# Minibinder edits against a Paenibacillus ABA sandwich protein

The starting design was an 87-residue minibinder that laid a short strand along a strand of its target, the phage ABA sandwich domain-containing protein from Paenibacillus, and rested its third helix on the neighbouring surface.

Target sequence: MTQVQTMTNPELNRALAVLMGWKAGGDPNKKRDFVWWIDENRFRMPEKWDPCTDPAASLEVEKAAIAKDKTAYIKNLMYVCWRGDYLDYYNLNDDEWVLLSAISDLLTASPRERAEAAYITLLGARAHVD

Starting binder: MSDKEFKELSARFLELLDKDDPKNEKELLALGRKLFPYLKALSKEPEEDEFDITGLNPEQRYVFEQVAAVYFYRVLEAEAAEKAKNN

Predicted complex (target, then binder):
């Protein structure tokens, strides 16, 4: 969990692209990896995809994380936003309740915070609640 | 651009790209400036930074991948530097 906090934006962006299932293309021997193959027919430029700062790209990874495990994504986003300070103020297990102020914070989470939560979720990890 | 012209220009482009010799940089960029619009126009619903190449044959796909990289990383940078000198 704390490991993702120390990743730079470029490191996290690259890790997210891999977790999205994208493949690197281009000239890896002499140049940086300069295209991401989204699927067999579409490629995009890596420097133009920045989920850590761009709300549209951040939404892409958020949607993927929610599709994989929506409960884990919400818990991970709360953990990222509050880093243990507020984990005791909500329950997503049996009763599944969250304070309205917590919902407000999640709705205003930064692209970086959403990207971190998506990364943790797409790895299959759940926020540590202990 | 004709199919014959495309094959000639793309072969030269790939040759220069593989050699990676600074002496050839101007020619490489000129080829990229010529090849990129042609290949982008062949792509479906072309976007600024994402390309759907469903309609391209394998040769065109491979060339486009390389041309796009040169265009965005080198051609546009060279043009921006030239514009900055002119204010």
């Amino acid at each position: 969990m704390t490991q993702v906090q120390t990743m730079t934006n470029p490191e996290l962006n690259r890790a997210l692209a891999v977790l999205m299932g994208w493949k690197a293309g281009g000239d890896p021997n002499k140049k940086r990896d300069f295209v991401w193959w989204i699927d067999e027919n579409r490629f995009r430029m890596p420097e133009k995809w920045d989920p850590c700062t761009d709300p549209a790209a951040s939404l892409e990874v958020e949607k993927a994380a929610i599709a994989k495990d929506k409960t884990a994504y919400i818990k991970n986003l709360m953990y990222v936003c509050w880093r243990g300070d507020y984990l005791d103020y909500y329950n997503l297990n049996d009763d599944e309740w969250v304070l309205l102020s917590a919902i407000s914070d999640l709705l205003t989470a930064s692209p970086r915070e959403r990207a971190e939560a998506a990364y943790i979720t797409l790895l299959g990890a759940r926020a540590h609640v202990d | 651009m004709s199919d014959k012209e495309f094959k000639e220009l793309s072969a030269r482009f790939l040759e220069l790209l593989d050699k990676d010799d600074p002496k050839n940089e101007k020619e490489l960029l000129a080829l990229g400036r010529k090849l990129f619009p042609y290949l982008k126009a062949l792509s479906k619903e072309p976007e600024e930074d994402e390309f759907d190449i469903t309609g391209l044959n394998p040769e065109q796909r491979y060339v486009f991948e390389q041309v796009a990289a040169v265009y965005f990383y080198r051609v546009l940078e060279a043009e921006a530097a030239e514009k900055a000198k002119n204010n």

Binder residues D49, F51 and I53 made backbone hydrogen bonds to target M45, F43 and N41, respectively, while binder E50 formed salt bridges with target R42 and R44. From helix 3, binder F64 and A68 leaned on target F43, with other side chains reaching target F34, W37 and M45.

All structures and binding effects described here were predicted by a model, so none is an experimental result. Each step was made on the best design so far, called the reference, and edits always refer to binder positions.

## Step 1: F51Q

Binder F51, in the short strand, paired its backbone with target F43 and lay against that residue. With glutamine there, computed binding went down sharply, and no reliable pose emerged. Glutamine can make the same backbone bonds, so the missing aromatic ring was the likely problem.

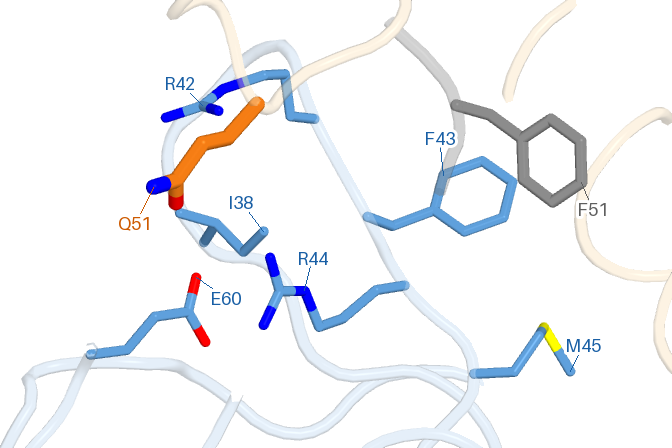
F51Q laid onto the reference pose, with the old side chain gray, the new one orange, and target residues including I38, F43 and M45 blue. Dashes in these pictures mark polar contacts in a single prediction; the description keeps to bonds found in a majority of the models.

## Step 2: F51S

Serine, small and polar, next replaced the same phenylalanine beside target F43. The result was a large predicted loss. The binder could not be placed with confidence, plausibly because serine offered little to cover the target's aromatic surface.

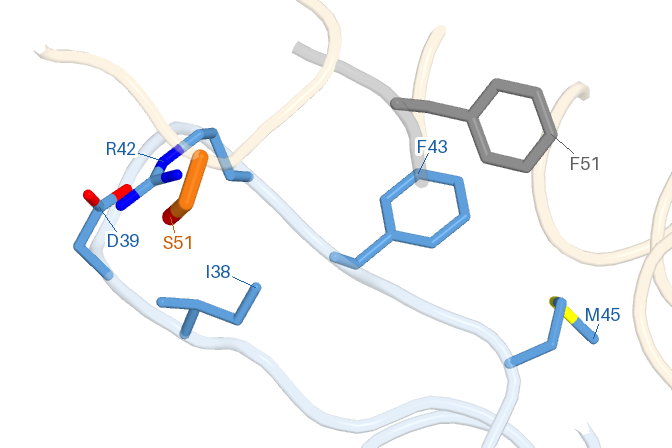
F51S superimposed on the reference pose, near target I38, R42, F43 and M45.

## Step 3: E65P

In helix 3, binder E65 touched target G25, G26 and W37 and hydrogen-bonded to the G26 backbone. The proline variant was a better predicted binder and became the reference. P65 gave up the glycine contacts and sat against target W37 and F43. A compact nonpolar ring probably suited these aromatics well enough to outweigh the lost hydrogen bond and proline's usual cost in a helix.

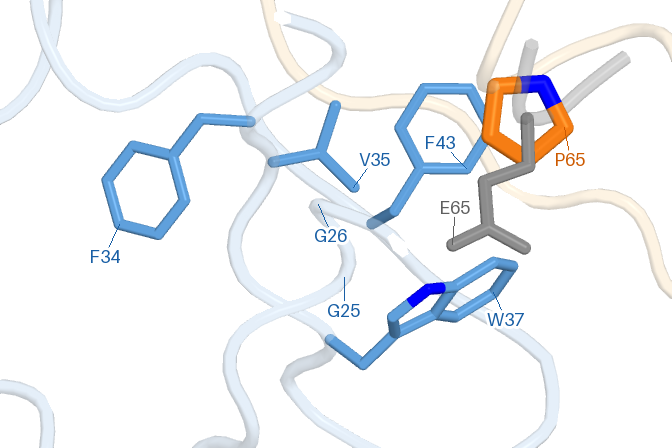
E65P with target G25, G26, W37 and F43.

## Step 4: E48P

Binder E48, in the loop before the strand, had no lasting contact with the target. Proline left computed binding about where it was and was not kept. It made no steady contact either, although binder F51 lost a contact it now had with target M45.

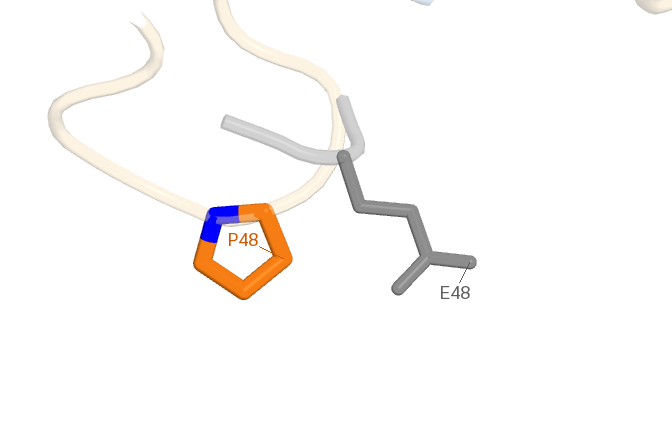
E48P, with the earlier binder laid onto the new pose and no target residue close enough to draw.

## Step 5: F51A

Binder F51, lying against both target F43 and M45 in this reference, was cut back to alanine. This was a far poorer predicted binder, with no dependable pose. Taken with glutamine and serine, it suggested that the position needed substantial nonpolar bulk, more than a methyl group supplies.

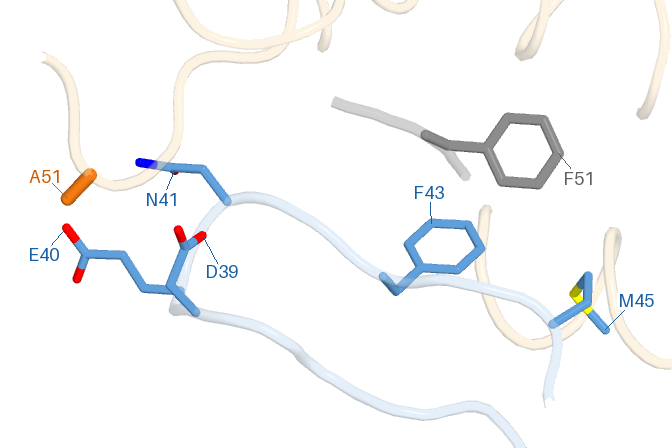
F51A placed on the reference pose, near target N41, F43 and M45.

## Step 6: D18G

Glycine replaced binder D18, a helix 1 residue with no steady target partner. Predicted binding was essentially unchanged, and the reference stood. G18 also stayed off the interface, and any cost of a more flexible helix did not show.

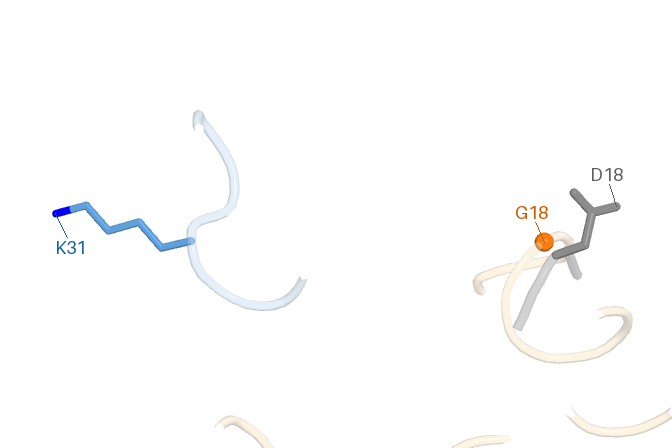
D18G with target K31.

## Step 7: D52F + A69M

Binder D52 lay against target R42 from the strand, and binder A69 touched target D33 from helix 3. Enlarging both brought a predicted loss, so neither was kept.

F52 still met target R42, and M69 spread across target D33, F34 and V35. Binder T54 gained contact with target N41, but binder R61 lost its hydrogen bond to that residue, and binder E50 stopped packing against target R44. The added bulk may have disturbed the fit, though neither edit could be blamed alone.

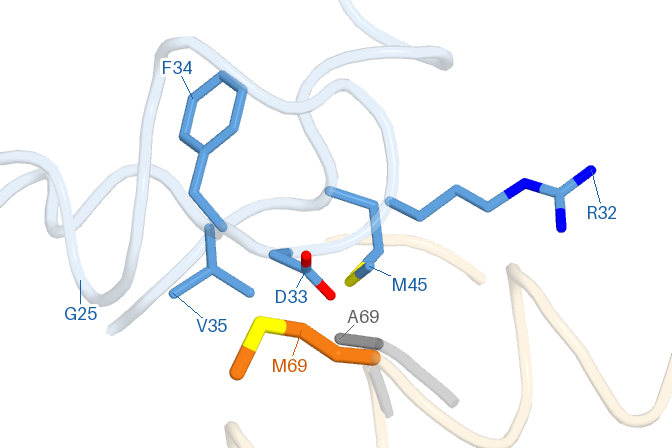
A69M with target R32, D33, F34 and V35.

## Step 8: Y73G

Binder Y73, on helix 3, hydrogen-bonded to the backbone of target F34 and touched target M45. When its side chain was removed, computed binding went up, and Y73G was carried forward. G73 only grazed target R32, D33 and E47, so the contacts did not explain the gain. Perhaps the tyrosine had crowded the helix against these target loops.

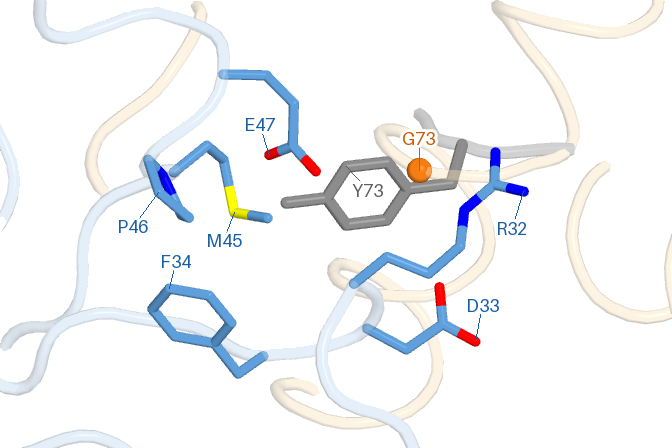
Y73G among target R32, D33, F34, M45 and E47.

## Step 9: E48P

Proline was tried at binder position 48 in the new reference, where the glutamate still lacked a steady partner. There was no clear predicted gain or loss, and E48 stayed. P48 did not engage the target, and neighbouring binder D49 stopped packing against target M45 at no apparent cost.

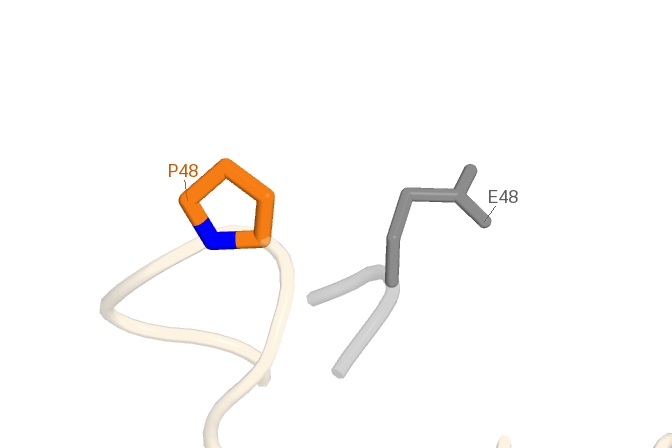
E48P, with no target residue near enough to draw.

## Step 10: D49Y + R74Q

Binder D49 bonded to the backbone of target M45 and touched target M45 and K48, while binder R74 formed a salt bridge with target D33. The double variant was about as good a predicted binder as the reference, which was retained.

Y49 preserved the aspartate's contacts, Q74 rested against target R32 instead of D33, and binder A69 lost touch with target F34. The salt bridge appeared dispensable, unless the two edits offset each other.

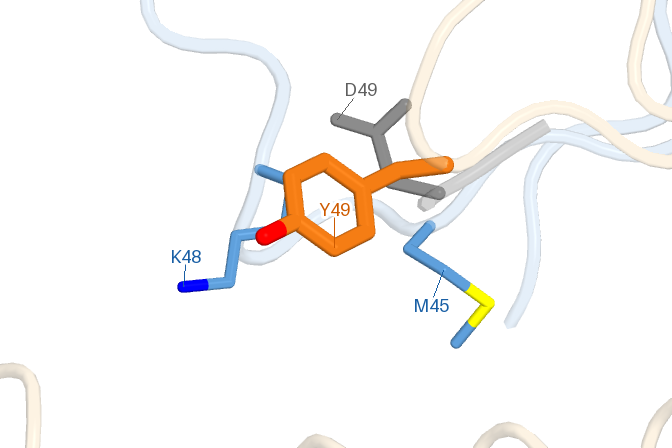
D49Y beside target M45 and K48.

## Step 11: F64L + G73A

Both edits fell in helix 3, where binder F64 leaned on target F43 and binder G73 skimmed target R32, D33 and E47. Computed binding held level, and the pair was not adopted. L64 still reached target F43, and A73 settled against target R32. At least in combination, an aliphatic side chain seemed adequate at 64 and a methyl group acceptable at 73.

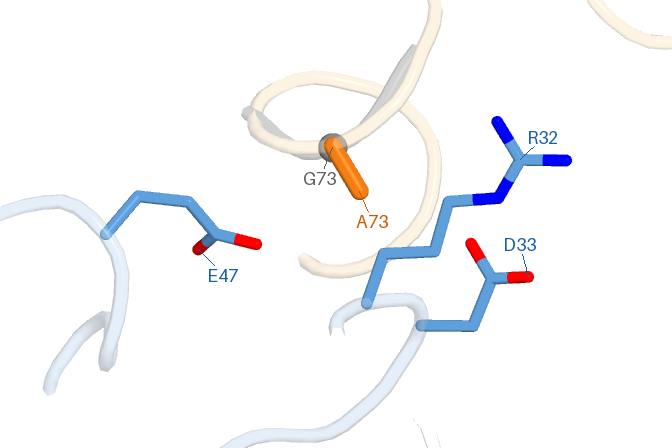
G73A with target R32, D33 and E47.

## Step 12: D49G + F72Y

Binder D49 in the loop and F72 in helix 3 both touched target M45 and K48. Changing them together gave a predicted gain and a new reference.

G49 kept only the backbone bond to target M45, while Y72 added target E47 to the phenylalanine's contacts. Binder E48 now formed a salt bridge with target K48, although binder E50 no longer packed against target R44. Glycine may have let the loop turn E48 toward the lysine, and the tyrosine hydroxyl may have suited the charged rim of the site. The credit could not be divided.

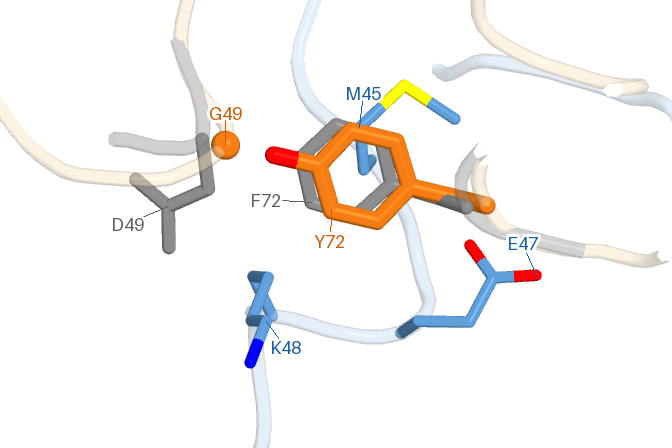
D49G + F72Y with target M45, E47 and K48.

## Step 13: D20A

Binder D20, in a loop, only brushed target K30. Alanine made no real difference to predicted binding and was not retained. The faint contact disappeared, suggesting that these opposite charges had contributed little.

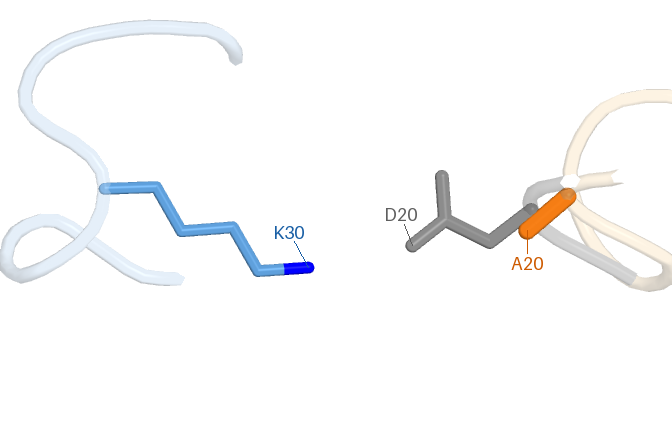
D20A near target K30.

## Step 14: E25T

Threonine replaced binder E25, which sat in helix 2 without a persistent target contact. Computed binding stayed about the same, leaving the reference in place. T25 found no partner either, as expected for a position outside the interface.

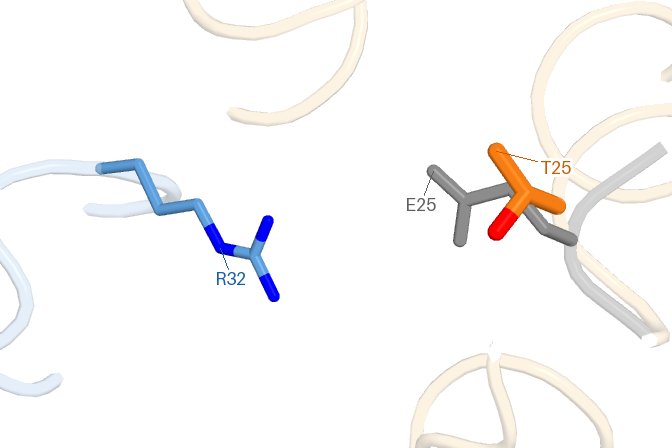
E25T with target R32.

## Step 15: G49R + D52A

Binder G49 held the backbone bond to target M45, and binder D52 rested on target R42. With both replaced, computed binding fell steeply.

The pose shifted, and neither new residue kept a steady contact. Binder E48 lost its packing and salt bridge with target K48, and binder E50 left target I38. Arginine may have been unwelcome near target K48, while alanine removed a negative charge beside target R42. Either could have unsettled the strand pairing.

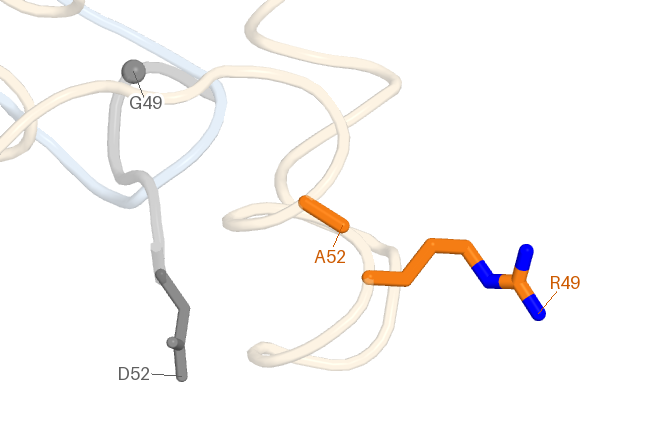
G49R + D52A, with the earlier binder laid onto the new pose and no target residue within drawing range.

## Step 16: I53V

Just past the strand, binder I53 touched target W37, N41 and F43 and bonded to the N41 backbone. Valine was a comparable predicted binder, and isoleucine stayed. V53 kept all those contacts, though binder Y72 lost target E47. A slightly smaller branched side chain apparently covered this patch adequately.

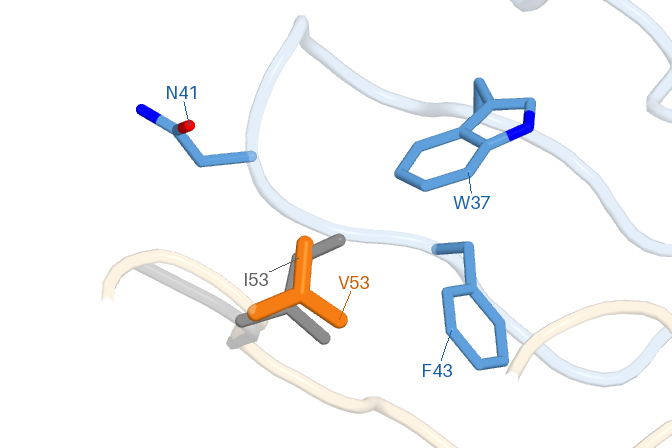
I53V against target W37, N41 and F43.

## Step 17: G49L + I53V

The same valine edit, facing target W37, N41 and F43, was combined with leucine at binder G49, the backbone partner of target M45. This variant was a poorer predicted binder and was dropped.

V53 held its contacts, and L49 kept the backbone bond while adding packing against target M45 and K48. Binder E47 gained a salt bridge to target R42, and binder E50 shifted its packing from target I38 to R42 and R44. However, binder E48 lost its salt bridge to target K48. Since valine alone was neutral, leucine was the likely cause, perhaps by displacing E48 from the lysine.

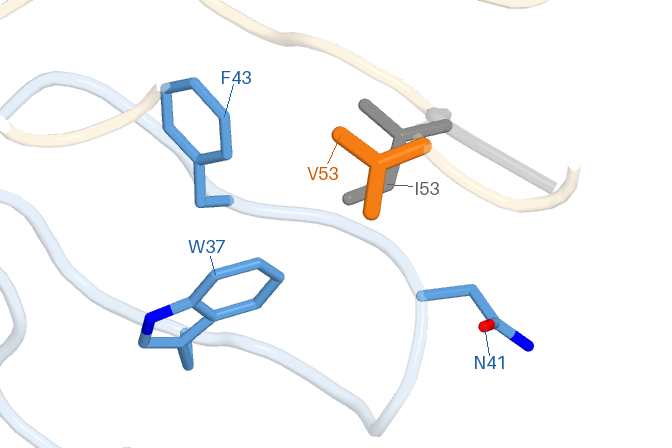
The I53V edit of the pair, with target W37, N41 and F43.

## Step 18: E48W + P65I

Binder E48 was salt-bridged to target K48, and binder P65 nestled against target V35, W37 and F43. Replacing both produced a large predicted loss.

W48 scarcely reached the lysine, and I65 touched only target W37. Binder A69 also lost target F34, and binder Y72 lost target E47. A broken charge pair and a less well seated helix were both plausible causes, and this step could not separate them.

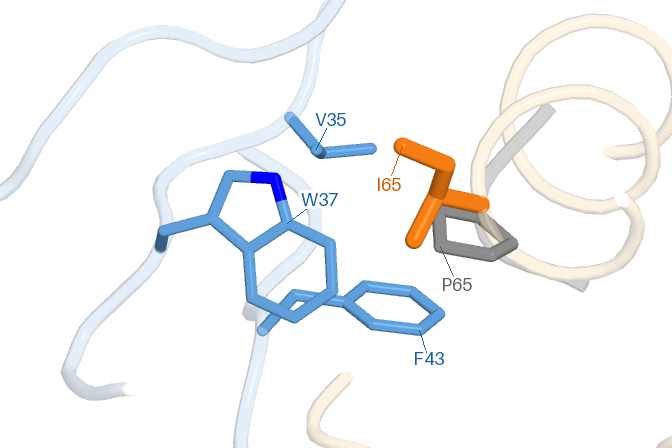
P65I with target V35, W37 and F43.

## What the target wants from a binder

The best design came from step 12 and carried D49G + E65P + F72Y + Y73G. It was a far better predicted binder than the start, with a confidently modelled interface.

Final binder: MSDKEFKELSARFLELLDKDDPKNEKELLALGRKLFPYLKALSKEPEEGEFDITGLNPEQRYVFPQVAAVYYGRVLEAEAAEKAKNN

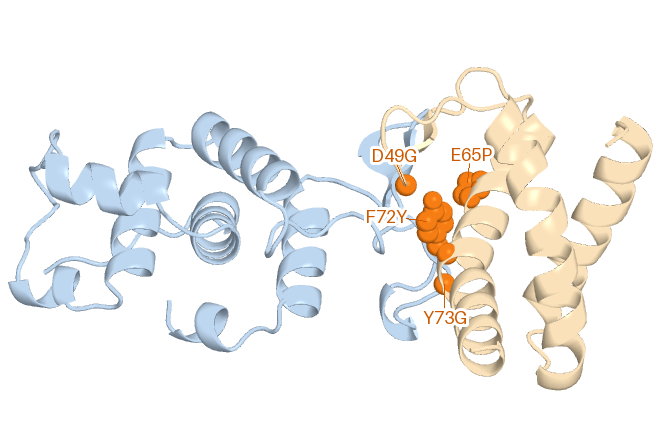
The final complex, with the target pale blue, the binder pale orange and side chains that differ from the start as orange spheres.

The predictions favored a binder whose positions 49, 51 and 53 paired with the backbone of target M45, F43 and N41. Binder F51 was the clearest requirement, since glutamine, serine and alanine each caused a large predicted loss. Around it, target W37 and F43 suited nonpolar partners: isoleucine or valine at binder position 53, phenylalanine or apparently leucine at 64, and proline at 65.

At the rim, the predictions favored acidic binder residues, with E48 facing target K48 and E50 bridging target R42 and R44. They also preferred binder G49 together with Y72, and a small residue at 73. The edits at binder positions 18, 20 and 25 mattered little.

Besides shrinking F51, the changes to avoid on this computed evidence were leucine in place of binder G49 and the pairs D52F + A69M, G49R + D52A and E48W + P65I. Larger side chains sometimes added contacts of their own while neighbouring polar bonds were lost, so each edit was best judged across the whole interface.